# Reading an antibody interface on the phosphatase HxpB

A lysine sits near the end of a helix in HxpB, a hexitol phosphatase from Gammaproteobacteria, offering a binder both a positive charge and a backbone carbonyl. Around it lie leucines, aspartates and stretches of loop. Our binder for this site is an antibody Fv.

Target sequence: CCSEVSISPLFRWPNSVCHFMREAVALCKEQGLLVGLASASPLHMLEKVLTMFDLRDSFDALASAEKLPYSKPHPQVYLDCAAKLGVDPLTCVALEDSVNGMIASKAARMRSIVVPAPEAQNDPRFVLANVKLSSLTELTAKDLLG

Starting Fv: VH: QVQLQESGPGLVKPSETLSLTCTVSGFSLGGSRWHWVRQAPGKGLEWLGVINPNGYATYNTPFTSRLTISVDTSKNQFSLKLSSVTAADTAVYYCARVGSSRFDHWGQGTLVTVSS VL: EIVLTQSPDFQSVTPKEKVTITCRASQSIDTELHWYQQKPDQSPKLLIKHTSELVSGIPSRFSGSGSGTDFTLTINSLEAEDAATYYCQQYNQMPYTFGQGTKLEIK

Co-folded model of the target and the binder:
Amino acid sequence: CCSEVSISPLFRWPNSVCHFMREAVALCKEQGLLVGLASASPLHMLEKVLTMFDLRDSFDALASAEKLPYSKPHPQVYLDCAAKLGVDPLTCVALEDSVNGMIASKAARMRSIVVPAPEAQNDPRFVLANVKLSSLTELTAKDLLG
Amino acid sequence: QVQLQESGPGLVKPSETLSLTCTVSGFSLGGSRWHWVRQAPGKGLEWLGVINPNGYATYNTPFTSRLTISVDTSKNQFSLKLSSVTAADTAVYYCARVGSSRFDHWGQGTLVTVSS
Amino acid sequence: EIVLTQSPDFQSVTPKEKVTITCRASQSIDTELHWYQQKPDQSPKLLIKHTSELVSGIPSRFSGSGSGTDFTLTINSLEAEDAATYYCQQYNQMPYTFGQGTKLEIK
């Protein structure tokens, strides 16, 4: 089992996003889940940012789409992340904030939890997600475990 | 302080099953991945497989038919069973913790000899 | 499976000299490579993580570099205590694999 978080806005949301991310990862770890990061950013940038927020040791695998022929909504970055974690994608749940990220995770055959940006909350395409939340603060263990 | 200790028989007969247990102290099994690595005398390191805290295991390709890794969270232990052993399976066996994709804690290793 | 090939297999080196060990991957592993040191009858010890990041407590004479398929471990001024076998290990994908090892001896 794994929980993956898409961090495409990681570099633009410093303090409040970092706090909510830390709590979400802690919840995953409390449930015995492995945690991966699937992002379009280069691996060295993911390493630096996670180290800067003191979160690097909380992530069991990092997957980058930088050198892949296609990024989200193509599922490959999520499939790579699951392979690095050594888990079946069917046992995974993905946390996403975008339609493209949601589509990528569903195409990888994962459960998808979306936390859309406030301006996108009413986008009807998010009905594809298994769970839709208004904020990461609403995330529960039941959402993760299904 | 995290400590890992391998235990099990040091001698196993050919065709039988090699069985080892790693006891973990100072750290809960949850939240980490637990690996077995071996090293034949005078040779390099060979990764055998990994188990995550929920019991899913992944094995190196040559071992998929012979190797079982299991976890017992109530005893804070994880175990290895390697069936149908031959002299080629003689090695020092290490259990190890992987944090952040790196082997950051290793047991002392235990030599297992396969001999008739 | 990703094969890691180290060079040289063995090197006898005069103290204070610079030592370079290479590790070549059979396919790109980006920067997802670690270096370990193993002394006789001991467990491996992590030296360098993520290609170039020195582990706390490891002397600054050790350094790492590379990306893609070609990686280097450098010991800038070899000390007697550095006599050991060195392994690269990739974590780009499972199965994790190790290089065959490079044994360093002090002349």

Every structure and outcome here is a model's prediction, untested by experiment. Binder residues are marked VH or VL and numbered sequentially along each chain, while unmarked residues, such as that lysine, K84, are the target's. Each mutant is compared with the parent sequence, the best design up to that point.

## The VH loops

VH P53, in CDR-H2, only grazes G32 and L34. What happens when VH P53A removes its ring?

Result: computed binding is about the same, and the parent sequence stays. The alanine makes no lasting contact, so the ring seems to contribute little.

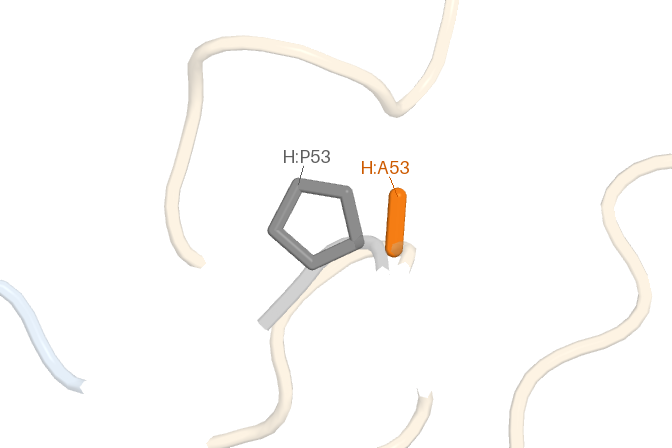
VH P53A, with the old binder laid onto the new pose and no target residue near enough to draw; close-ups show old side chains gray, new ones orange and target residues blue. The close-ups each come from a single predicted structure, whose polar contacts are dashed; the description keeps to bonds found in a majority of the models.

VH R33, in CDR-H1, rests against L34 and hydrogen-bonds to the backbone of D60 and K84. VH S100, in CDR-H3, touches and hydrogen-bonds to D57. What do VH R33D and VH S100A do together?

Result: the mutant is a far poorer predicted binder, and the model cannot place it reliably. Aspartate cannot donate hydrogen bonds to carbonyls and alanine lacks a hydroxyl, so either change could be responsible.

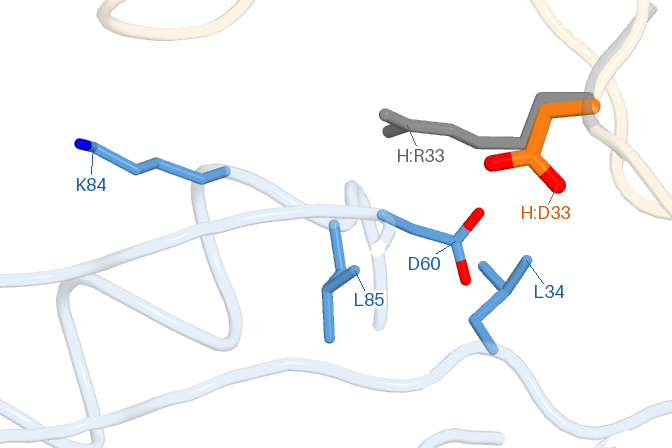
VH R33D, laid onto the earlier pose, with target L34, D60, K84 and L85.

VH N52, in CDR-H2, brushes the hydrophobic L34 and V87. How does an aromatic ring fare here, in VH N52F?

Result: it underperforms in silico and is set aside. The pose is uncertain, but the ring may be too large for the space.

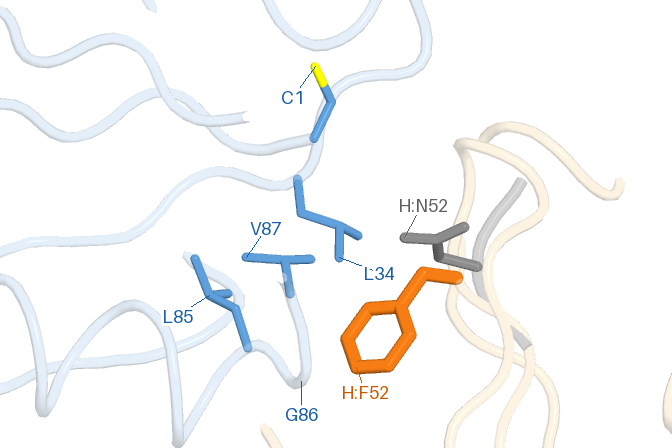
VH N52F, laid onto the earlier pose, with target L34, L85, G86 and V87.

VH S101, in CDR-H3, hydrogen-bonds to the backbone of D60. What follows from VH S101F?

Result: computed binding goes down sharply, leaving no dependable pose. A small hydroxyl can approach a backbone closely, whereas phenylalanine probably crowds it and has no side-chain hydrogen bond to offer.

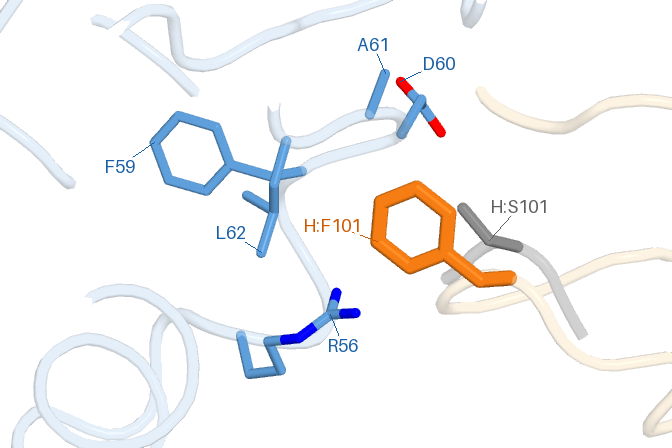
VH S101F with target R56, F59, D60, A61 and L62.

## CDR-L3 and the VL framework

The parent sequence is still the starting Fv. VL Y96, in CDR-L3, just reaches K84. What does the larger ring of VL Y96W do?

Result: the mutant is predicted to bind more tightly and becomes the parent sequence. The tryptophan holds no steady contact with the target, so contacts do not explain the gain. It may improve packing between VH and VL.

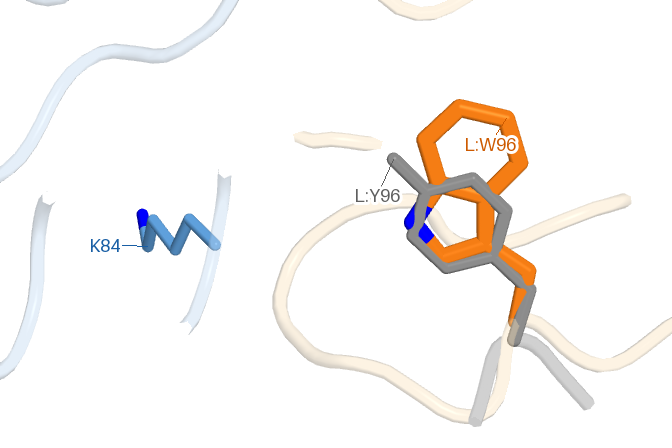
VL Y96W with target K84.

In the same loop, VL Y91 lightly touches E47 and R56. What if VL Y91N makes it smaller?

Result: by the model, this mutant is far less likely to bind, and the tyrosine stays. No reliable pose emerges. Such faint contacts hardly account for the loss, so the ring perhaps supports the neighbouring loops.

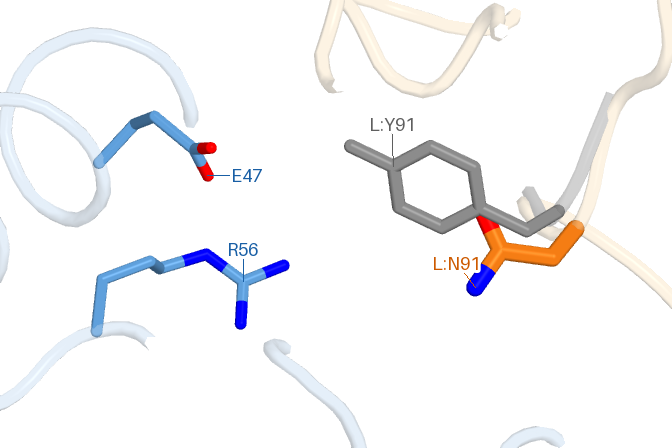
VL Y91N, laid onto the earlier pose, with target E47 and R56.

VL K49 is a framework residue with no persistent target contact. Does VL K49Y make a difference?

Result: computed binding goes up, and the change is kept. The tyrosine has no persistent contact either, but the pose shifts. VH S100 and VH S101 gain hydrogen bonds to R56, while VH R33 loses its bonds to the D60 and K84 backbone and VH Y56 leaves G86. The benefit appears to be indirect.

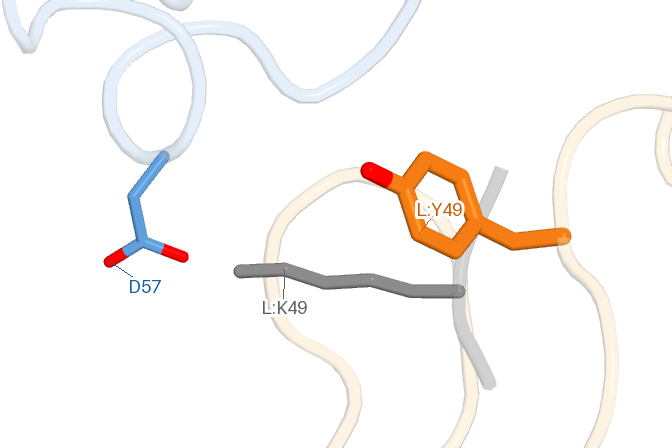
VL K49Y with target D57.

## Small residues facing K29, D60 and K84

VH G31, in CDR-H1, skims K29. What comes of giving it a side chain with VH G31S?

Result: predicted binding holds level, and the glycine stays. The serine finds no regular partner on the target, which may be why it adds nothing.

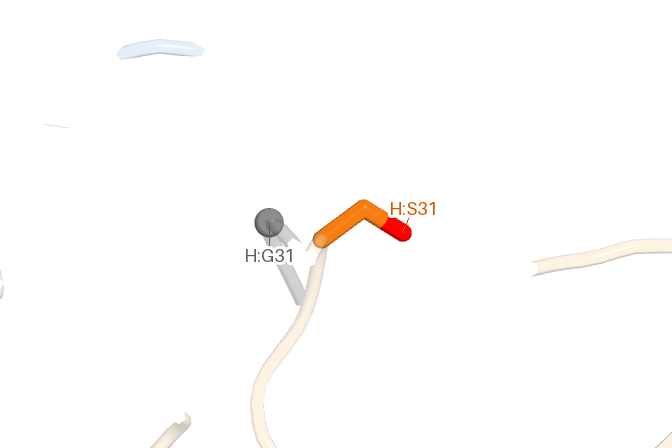
VH G31S, with no target residue near enough to draw.

VL N92, in CDR-L3, hydrogen-bonds through its own backbone to K84. How does VL N92W compare?

Result: it is a poorer predicted binder and is dropped. The tryptophan leans on K84, but the hydrogen bond is gone. A bulky side chain can displace its own backbone, which may be happening here.

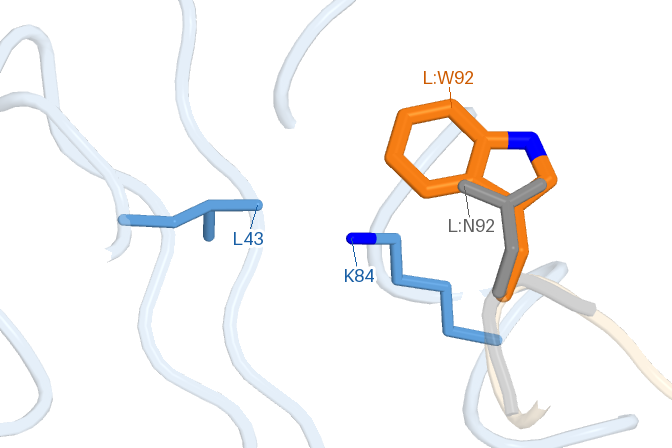
VL N92W with target L43 and K84.

In the parent sequence, VH S101 now bonds to R56 as well as the D60 backbone, and VL N92 still bonds to K84. What about VH S101M together with VL N92D?

Result: the pair underperforms badly in silico, with no trustworthy pose, and neither is kept. Methionine may crowd the D60 backbone, as suspected for phenylalanine, but the two changes cannot be separated.

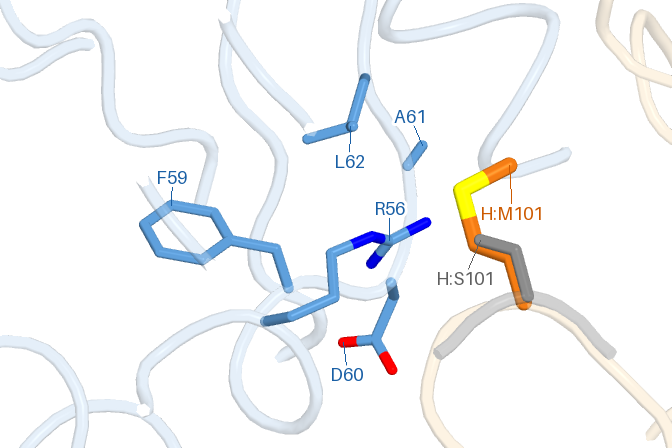
VH S101M with target R56, F59, D60, A61 and L62.

## The hydrophobic patches at L34 and L43

VH N52 now lies against L34. What happens with a short, branched side chain, in VH N52V?

Result: the mutant outperforms the parent sequence in silico and replaces it. Valine contacts both L34 and V87, and the pose shifts. VH R33 regains its bonds to the D60 and K84 backbone, and VH G31 bonds backbone to backbone with G32, while VH T58 lets go of G86 and VH S100 of R56. Set beside the phenylalanine mutant, this suggests a place for a compact hydrophobic group.

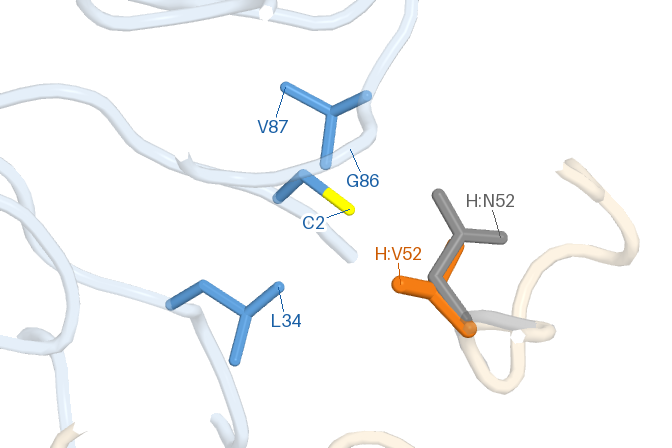
VH N52V, with the old binder laid onto the new pose, beside target L34, G86 and V87.

VL D30, in CDR-L1, sits against L43 and forms a salt bridge with K67. What does the uncharged VL D30M do?

Result: computed binding is essentially unchanged, so the aspartate remains. Methionine keeps the L43 contact without the salt bridge, and VH S100 gains a bond to the F59 backbone. The charge here seems dispensable.

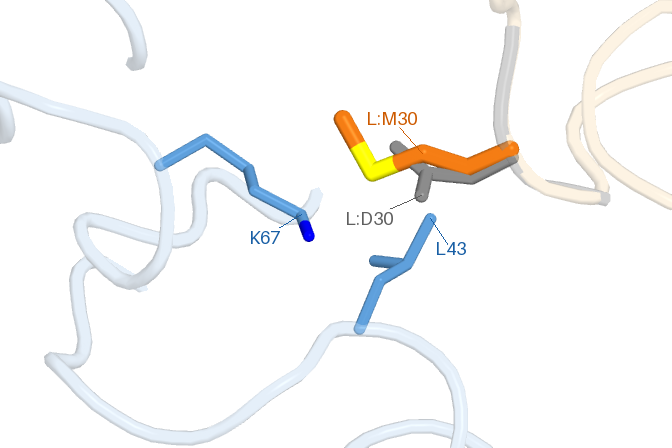
VL D30M with target L43 and K67.

## CDR-H1 and its neighbours

VH R33 now lies against L34 and L85 and hydrogen-bonds to the backbone of D60, K84 and L85. How does VH R33K, with the same charge, compare?

Result: it is predicted to bind more weakly and is not kept. Lysine touches L34 and forms a salt bridge with D60, but lacks the backbone bonds and comes near the like-charged K29. The pose shifts, adding contacts that include a salt bridge from VH R97 to D57, and costing those of VH G31 and VH Y56. Arginine's broad, hydrogen-donating guanidinium group probably matters more than charge alone.

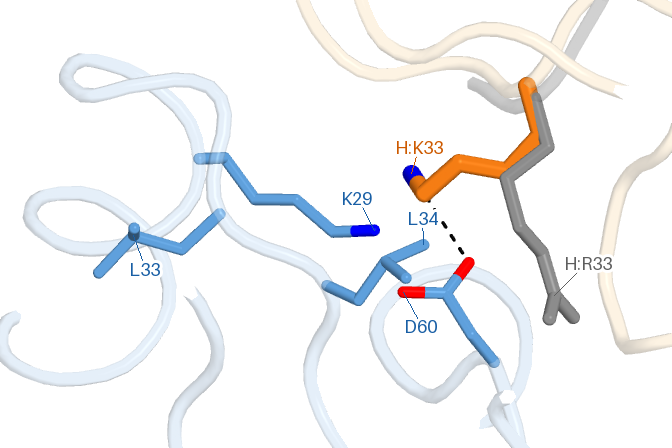
VH R33K, with the old binder laid onto the new pose, beside target K29, L33, L34 and D60.

What if VH R33Y presents a ring and a hydroxyl to those same leucines and backbone groups?

Result: computed binding goes down steeply, and the arginine stays. The model settles on no clear pose. Tyrosine presumably cannot bridge the carbonyls that arginine reaches.

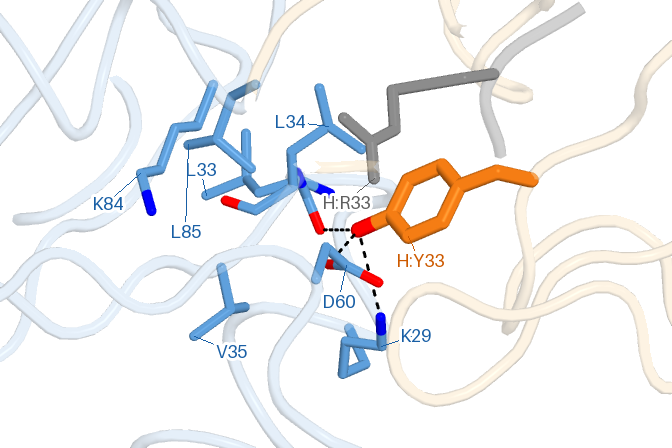
VH R33Y with target K29, L34, D60, K84 and L85.

VH G30 makes glancing contact with G32, and VH P53 now has no stable hold on the target. What do VH G30R and VH P53A do together?

Result: the mutant is a better predicted binder, and both changes are kept. The arginine hydrogen-bonds to the Q31 backbone, while the alanine has no steady partner. Arginine is the likelier cause, since VH P53A alone is neutral, although that comparison uses an earlier parent sequence.

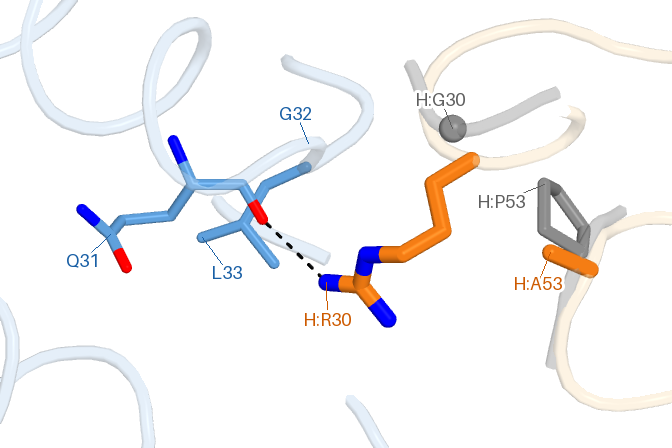
VH G30R and VH P53A with target Q31, G32 and L33.

## The whole interface

That last mutant is the best design overall and is predicted to bind far more tightly than the start. It carries VH G30R, VH N52V, VH P53A, VL K49Y and VL Y96W.

Final Fv: VH: QVQLQESGPGLVKPSETLSLTCTVSGFSLRGSRWHWVRQAPGKGLEWLGVIVANGYATYNTPFTSRLTISVDTSKNQFSLKLSSVTAADTAVYYCARVGSSRFDHWGQGTLVTVSS VL: EIVLTQSPDFQSVTPKEKVTITCRASQSIDTELHWYQQKPDQSPKLLIYHTSELVSGIPSRFSGSGSGTDFTLTINSLEAEDAATYYCQQYNQMPWTFGQGTKLEIK

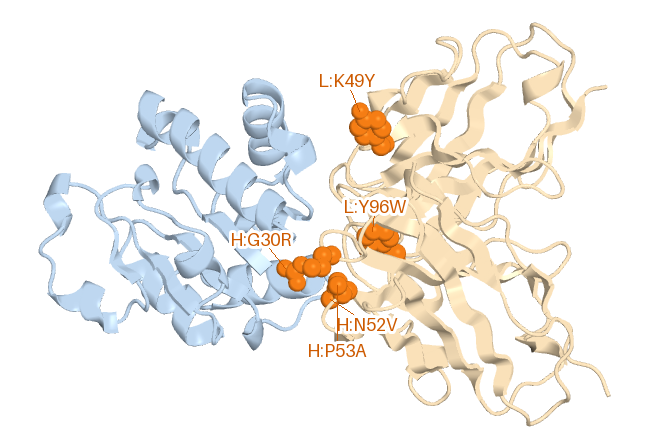
The final complex, with the target pale blue, the binder pale orange and side chains that differ from the start as orange spheres.

So what does HxpB want from a binder? The predictions favor hydrogen bonds to its exposed backbone: arginine at VH 33 for D60, K84 and L85, a small serine at VH 101 for D60, and probably arginine at VH 30 for Q31. In the confidently modelled final complex, salt bridges join VH R102 to D57 and VL E32 to K84, and VH Y56 covers G86 to D88, though no mutant tests these positions.

The predictions also favor compact valine at VH 52 and aromatic rings at VL 49, 91 and 96, even though none holds a steady target contact in the final pose. They argue against large rings at VH 52, VH 101 and VL 92, and against replacing VH R33, even with another positive charge.